# Side-chain swaps in a minibinder for an NTF2 domain-containing protein

The target is an NTF2 domain-containing protein from Eurotiomycetidae.

Target sequence: MATRSEDVLTRVSTDAATEFVQSFYPALQSNRAAIASFYSQPTSTILFNGNAVADGNAVQEIFVNQMPPTHYEVQSFDCQVINPTYPTPTTSGVKLPNQTTVKDMSILLVVSGYVRFGESRDLPQRGFSETFMLVPNPTADAPKGKRRREWLIQTQNFRLVV

Starting binder: SRFLREFAREFARLVDEDLPGLERRLLVKVKQAFRKFYIVISAFGGSEFYEEYLEQFLRILQRRLRNHPRRFRRFERRLRRAFRRALRRYR

Predicted structure:
């Protein structure tokens, strides 16, 4: 019963993380006009090596307008379901764990790999690691023929590995 | 970083020397492009990529200053020298 619910949430989060990784890094490389669409509004915190960026539109502007060609090689990622509304037994008006839906969850995603900034393949790759908090897109179920992303970046912390 | 502070100082000086009298809106765009360059090189670090960040920045400036090719060429040459000098001093 609880194990079955946890299995469903694990599969949903693993599929979401896989889909995100498979679309986000290619967007940074070759579809930079789509970058802002990966971010929630509002976002919380976006950091690149300790440098704050205001929102997804600002990230897109950096990549479209200034970033040289980039080449990412994702080596691994790991995700964990975060349930922000897990109740105590005595709490009224909050959801019990078995009442938690996909709309209530967040995904903590850690991605590691290598990145090269520039066109030359002779340039060295540099290790990176970044953490995301992914949240459900409240408009993902729009009925018109335009598909929406199901999960959006609420927070991001990118670091080059020392 | 001392490198970036030195280069930013040189950028500001060279703007005053090589780009006087540009239309205000164009000058704002040149300075905005530098701010974005500064953010990129700071945010993504890695001194092994600094020349690639500079080349991208110069391509952007070339497009912004396409109607001023002689001024751009002088500015570019001097900016490259300032970049290499700062890099040697503070790398």
């Amino acid at each position: 019963m609880a194990t079955r619910s946890e299995d469903v949430l694990t599969r949903v989060s693993t599929d979401a993380a896989t889909e995100f990784v498979q679309s986000f890094y290619p967007a940074l490389q070759s579809n930079r006009a789509a970058i802002a669409s990966f971010y929630s509004q509002p976002t919380s915190t976006i950091l690149f090596n300790g440098n704050a960026v205001a929102d997804g539109n600002a990230v897109q502007e950096i990549f479209v307008n200034q970033m040289p060609p980039t080449h990412y090689e994702v080596q691994s990622f790991d995700c964990q379901v975060i349930n922000p509304t897990y109740p105590t037994p005595t709490t009224s008006g909050v959801k019990l764990p078995n009442q938690t839906t996909v709309k209530d969850m967040s995904i903590l995603l850690v991605v590691s790999g290598y990145v090269r900034f520039g066109e030359s393949r002779d340039l060295p790759q540099r290790g990176f690691s970044e953490t995301f908090m992914l949240v459900p897109n409240p408009t993902a179920d729009a009925p018109k023929g335009k598909r929406r992303r199901e999960w959006l970046i609420q927070t991001q912390n990118f670091r080059l590995v020392v | 970083s001392r490198f970036l502070r030195e280069f930013a100082r040189e950028f500001a000086r060279l703007v005053d020397e090589d780009l006087p009298g540009l239309e205000r809106r164009l000058l704002v765009k040149v300075k905005q492009a530098f701010r974005k360059f500064y953010i990129v090189i700071s945010a993504f670090g890695g001194s092994e990529f600094y020349e690639e960040y500079l080349e991208q920045f110069l391509r952007i400036l070339q497009r912004r200053l396409r109607n001023h090719p002689r001024r751009f060429r002088r500015f570019e040459r001097r900016l490259r020298r300032a970049f290499r000098r700062a890099l040697r001093r503070y790398r």

All structures and binding outcomes here are computed predictions, not measurements.

## Design 1: p.Tyr38Arg/p.Phe49Gln/p.Gln56Arg

What do more polar side chains do in helices 2 and 3?

Prediction: A large positive effect, making this the parent sequence for further swaps. Position 49 trades packing around target Phe117 for a hydrogen bond to its backbone. Arg56 retains glutamine's contacts with target Met67 and Pro68, while position 38 has no steady partner either way. No single swap can take the credit.

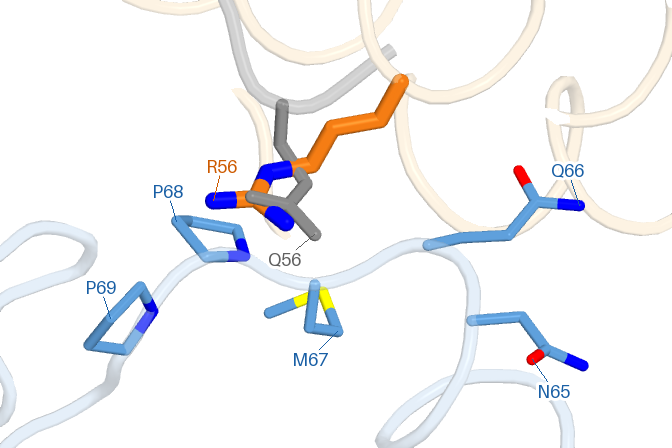
The p.Gln56Arg swap near target Met67 and Pro68, with the old side chain gray, the new one orange and target residues blue. Throughout, dashed lines are the polar contacts of just the one model drawn; the discussion ignores those that don't recur across predictions.

## Design 2: p.Gly46Leu/p.Glu52Tyr

How does extra bulk in helix 3 and its preceding loop fare?

Prediction: Affinity is lower than the parent's. Leu46 reaches target Pro124 and Arg126, and Tyr52, like glutamate, touches target Pro68. However, binder Glu48 loses its salt bridge to Arg126, which may outweigh the added packing.

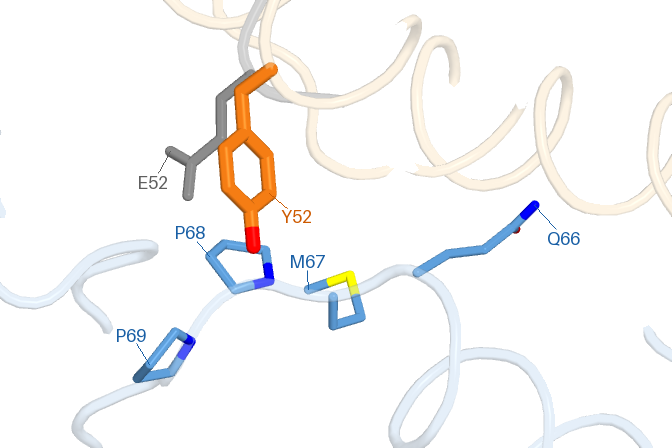
The p.Glu52Tyr swap beside target Met67 and Pro68.

## Design 3: p.Ala33Leu/p.Phe37Ala/p.Arg56Ile

What about aliphatic swaps around target Gln66?

Prediction: The effect is strongly negative, with no reliable binding arrangement. In the parent, Ala33 and Phe37 make backbone hydrogen bonds with Gln66, and Arg56 lies against target Met67 and Pro68. Which swap does the damage is unclear.

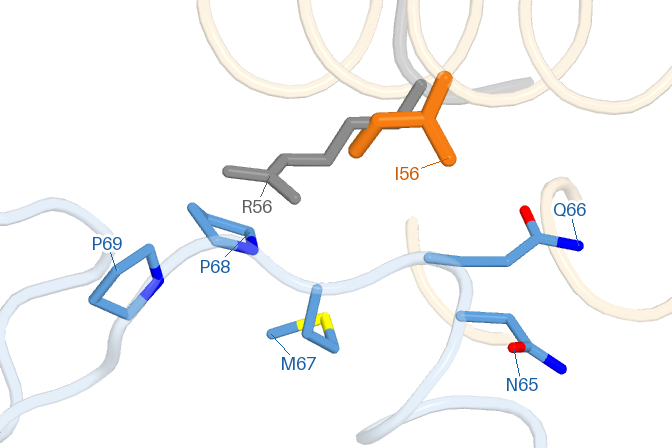
The p.Arg56Ile swap, overlaid on the parent's pose, near target Met67 and Pro68.

## Design 4: p.Phe44Met/p.Glu48Lys

What follows from removing a ring and reversing a charge?

Prediction: Much lower affinity. Binder Phe44 nestles among target Phe48, Phe63, Met67, Phe117 and Phe158, whereas methionine reaches only Pro68 and Phe117. Lys48 cannot form the salt bridge to target Arg126. Either loss could matter.

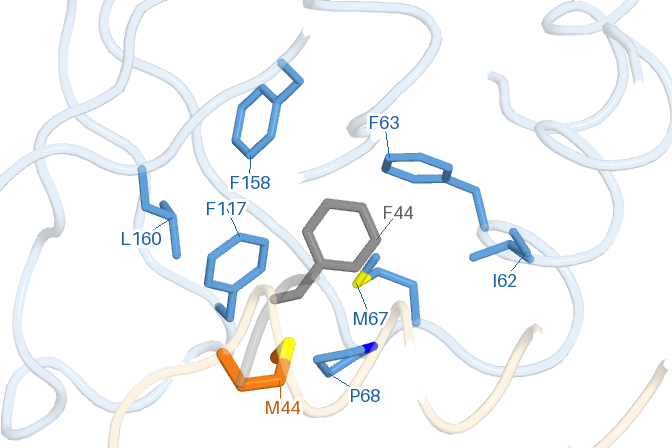
The p.Phe44Met swap among target Phe63, Met67, Phe117 and Phe158.

## Design 5: p.Ile39Asn/p.Ala43Gly

How does a less hydrophobic helix 2 behave?

Prediction: A large negative effect, and the binder cannot be placed confidently. The parent's Ile39 touches target Val53 and Ile62, and its Ala43 touches target Phe48. Both swaps remove nonpolar surface, and glycine may also loosen the helix.

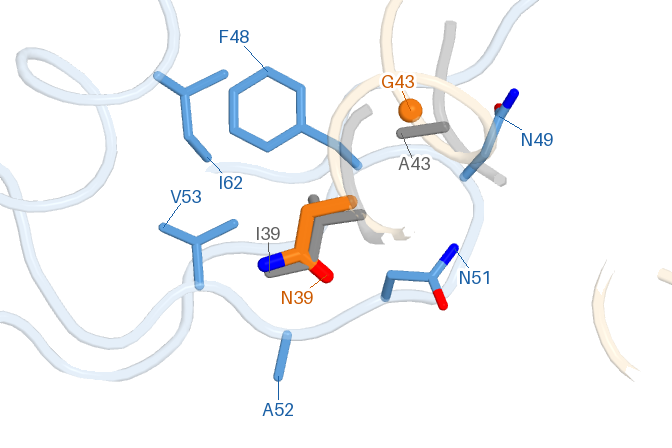
The p.Ile39Asn/p.Ala43Gly swaps near target Phe48, Val53 and Ile62.

## Design 6: p.Glu48Val/p.Glu52Ala

What if two glutamates in helix 3 become nonpolar?

Prediction: Affinity falls below the parent's. Val48 gives up the salt bridge to target Arg126 and only grazes target Leu123, while Ala52 loses hold of target Pro68. Both charge and reach may count here.

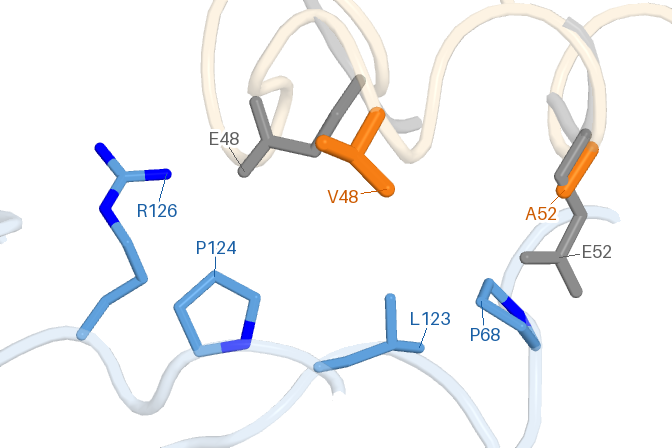
The p.Glu48Val/p.Glu52Ala swaps with target Pro68, Leu123 and Arg126.

## Design 7: p.Ala43Tyr/p.Gln49Leu/p.Ile60His

What do two new rings and a leucine do?

Prediction: Affinity is far lower, and no dependable complex emerges. In the parent, Ala43 meets target Phe48, Gln49 bonds to target Phe117's backbone, and Ile60 rests on target Asn65 and Gln66. Tyrosine may be too large for alanine's space, though it is not tested alone.

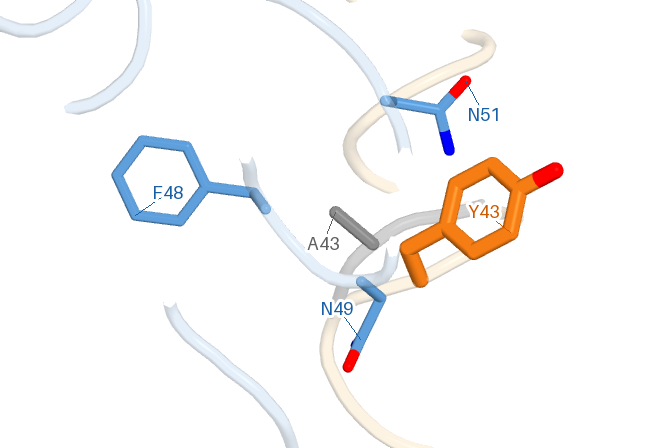
The p.Ala43Tyr swap beside target Phe48, Asn49 and Asn51.

## Design 8: p.Lys36Asn/p.Phe37Leu/p.Arg56Val

How do smaller, uncharged side chains fare across helices 2 and 3?

Prediction: The effect is negative. Asn36 still touches target Ile62 but loses lysine's salt bridge to target Glu61. Leu37 packs against target Gln66 in place of a backbone hydrogen bond, and Val56 meets Gln66 instead of Met67 and Pro68. Binder Glu48's salt bridge also disappears, so several losses may contribute.

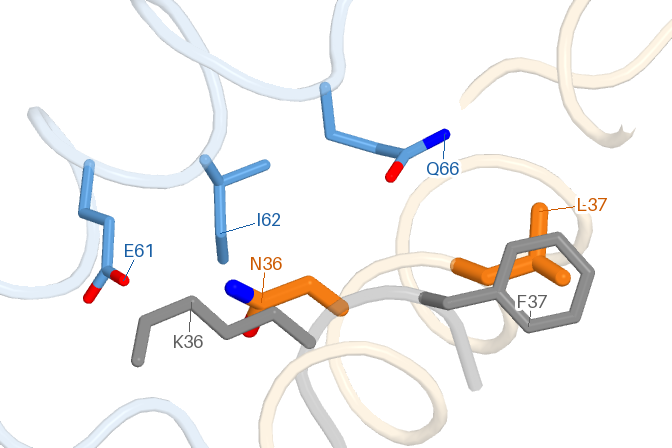
The p.Lys36Asn/p.Phe37Leu swaps near target Glu61, Ile62 and Gln66.

## Design 9: p.Gln49Leu/p.Ile60Val

What happens with leucine and valine in helix 3?

Prediction: Affinity is much higher, and this becomes the parent sequence. Leu49 exchanges glutamine's hydrogen bond for packing against target Phe117 and Leu123, plausibly a better match for these nonpolar neighbors. Val60 keeps target Asn65 but leaves Gln66. Binder Ala43 and Arg63 gain hydrogen bonds to target Asn49 and Asn65, respectively. Leu49 also appears in design 7, so its accompanying swaps evidently matter.

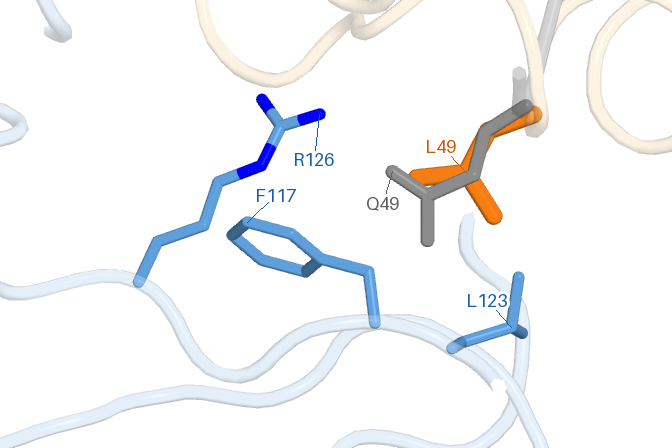
The p.Gln49Leu swap with target Phe117, Leu123 and Arg126.

## Design 10: p.Ala33Arg/p.Arg35Lys/p.Ile39Ser

How does helix 2 respond to added polarity?

Prediction: A strongly negative effect, leaving the binding mode unresolved. The parent's Ala33 and Arg35 only brush the target, while its Ile39 sits against target Val53. As in design 5, losing isoleucine is a plausible but unproven cause.

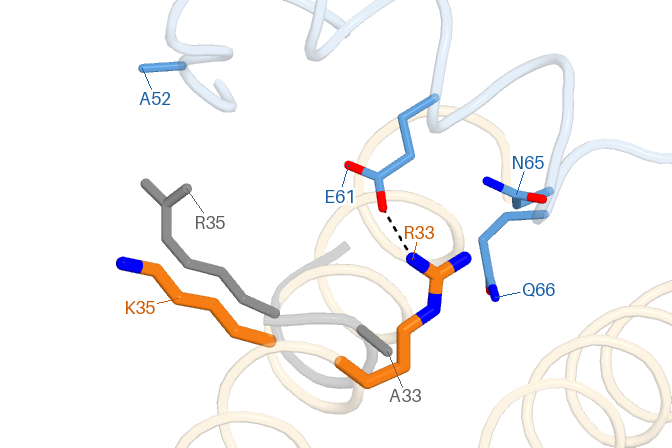
The p.Ala33Arg/p.Arg35Lys swaps near target Ala52 and Gln66.

## Design 11: p.Phe44Trp/p.Leu49Met/p.Glu52Thr

What does a larger ring do alongside two helix 3 swaps?

Prediction: Lower affinity. Trp44 keeps phenylalanine's partners, adding target Phe63 and a backbone hydrogen bond with target Arg126. Met49 trades target Leu123 for Pro68, which position 52 still touches. Binder Arg56 now lies near target Arg32, so repulsion may offset the added contacts.

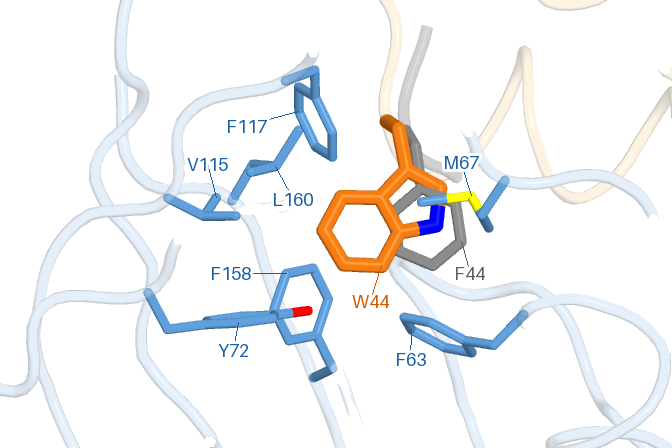
The p.Phe44Trp swap among target Phe63, Met67, Phe117 and Phe158.

## Design 12: p.Phe3Met/p.Glu23Ser/p.Lys36Asn

What if an interface lysine changes along with two residues outside the interface?

Prediction: Affinity is essentially unchanged, and the parent stays. Positions 3 and 23 remain without steady target contacts. Asn36 loses the salt bridge to target Glu61 but hydrogen-bonds to target Gln66, while binder Gln32 bonds to Glu61, perhaps compensating.

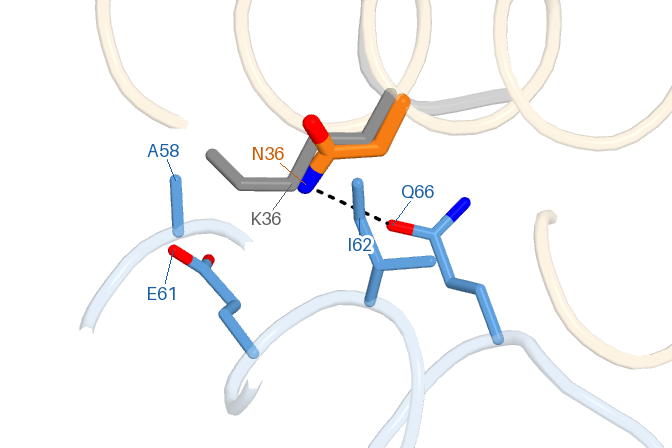
The p.Lys36Asn swap near target Glu61, Ile62 and Gln66.

## Design 13: p.Ala33Tyr/p.Glu52Asp/p.Arg56Leu

What comes of more bulk on helix 2 and shorter side chains on helix 3?

Prediction: Affinity drops sharply, with no trustworthy bound structure. The parent's Ala33 skims target Gln66, while its Glu52 and Arg56 both reach target Pro68. Shorter replacements might miss that surface, or tyrosine might crowd it.

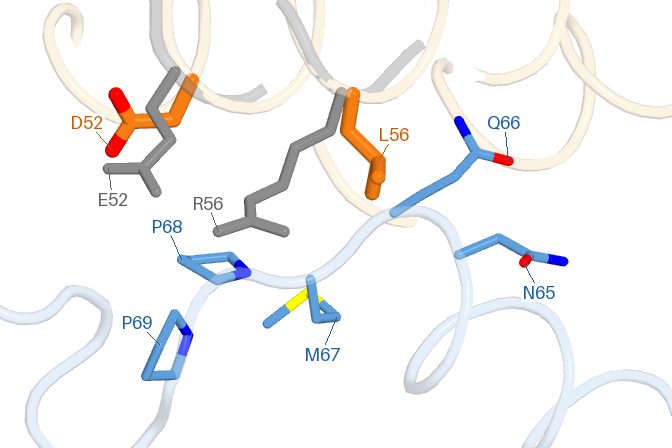
The p.Glu52Asp/p.Arg56Leu swaps, overlaid on the parent's pose, near target Gln66 and Pro68.

## Design 14: p.Ala43Thr/p.Tyr53Phe

What if helix 2 gains a hydroxyl and helix 3 loses one?

Prediction: The effect is large and negative. Thr43 replaces alanine's backbone bond to target Asn49 with hydrogen bonds to target Phe48's backbone and Asn51. Phe53 stays on target Pro68, but binder Leu49 loses target Leu123. These contacts do not explain so large a drop.

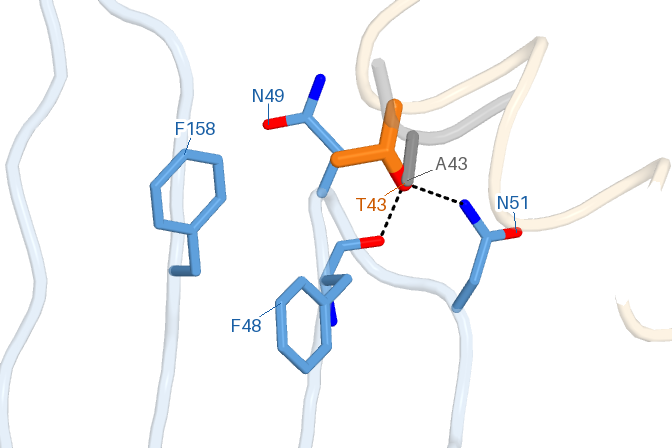
The p.Ala43Thr swap with target Phe48, Asn49, Asn51 and Phe158.

## Design 15: p.Val40Ile/p.Tyr53Trp

How do larger versions of similar side chains fare?

Prediction: Far lower affinity than the parent's. Position 40 shifts from target Met67 to Ile62 and Gln66, while Trp53 keeps target Pro68. Binder Glu48 loses its packing against target Pro124. The extra bulk may disturb how the helices sit.

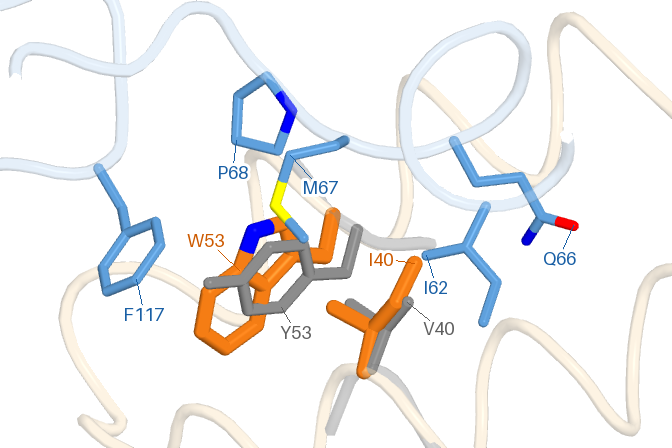
The p.Val40Ile/p.Tyr53Trp swaps near target Ile62, Met67 and Pro68.

## Design 16: p.Ser42Asp/p.Asn67Arg

What do new charges in helix 2 and a loop do?

Prediction: The effect is about neutral, so neither swap is kept. Asp42 hydrogen-bonds to target Asn51, which serine only grazes, and binder position 67 still has no steady partner. The cost of pulling aspartate away from water may cancel the new bond.

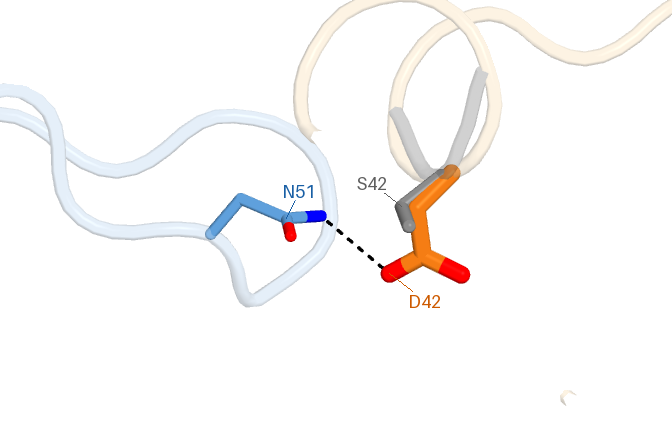
The p.Ser42Asp swap beside target Asn51.

## Design 17: p.Phe37Trp/p.Arg56Ala

What if one neighbor of target Gln66 grows while another shrinks?

Prediction: Affinity is much lower. Trp37 makes a backbone hydrogen bond with Gln66, which phenylalanine hardly touches. Ala56 keeps Gln66 but loses target Met67 and Pro68, suggesting that arginine's long chain supplies useful packing.

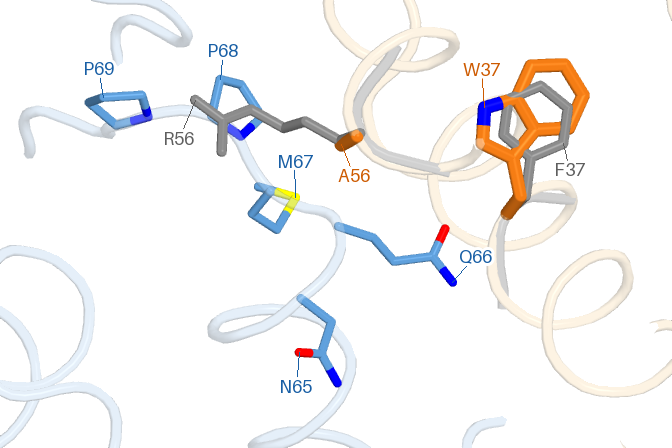
The p.Phe37Trp/p.Arg56Ala swaps near target Gln66, Met67 and Pro68.

## What this target wants from a binder

Design 9 is the best overall, with predicted affinity far above the starting binder's. It carries p.Tyr38Arg/p.Phe49Leu/p.Gln56Arg/p.Ile60Val.

Final binder: SRFLREFAREFARLVDEDLPGLERRLLVKVKQAFRKFRIVISAFGGSELYEEYLERFLRVLQRRLRNHPRRFRRFERRLRRAFRRALRRYR

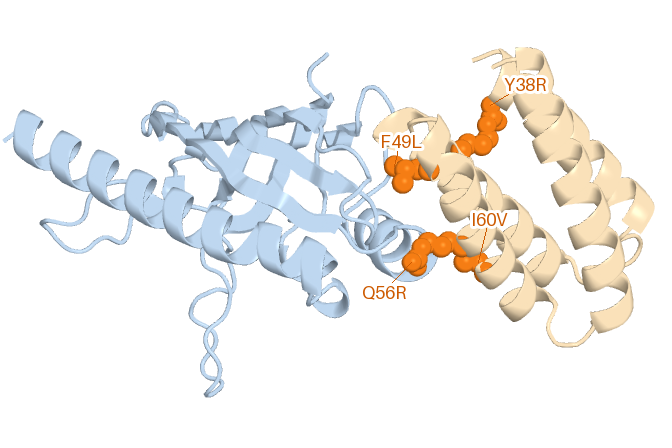
The final complex, with the target pale blue, the binder pale orange and side chains that differ from the start as orange spheres.

Because the swaps come in groups, preferences at single positions are inferences. On binder helix 2, the predictions favor closely fitted nonpolar side chains: Phe44 among target Phe48, Met67, Phe117 and Phe158, Ile39 on target Val53, Val40 on target Met67, and a small Ala43 against target Phe48.

On helix 3, they favor an acidic Glu48 paired with target Arg126, a nonpolar Leu49 against target Phe117 and Leu123, and a compact Val60 by target Asn65. Binder Glu52, Tyr53 and the long Arg56 cover target Pro68.

The predictions argue against polar residues at binder position 39, resizing 40, 43 or 44, removing the acid at 48, and shortening 52 or 56. They favor preserving this fit over simply adding bulk or hydrogen bonds.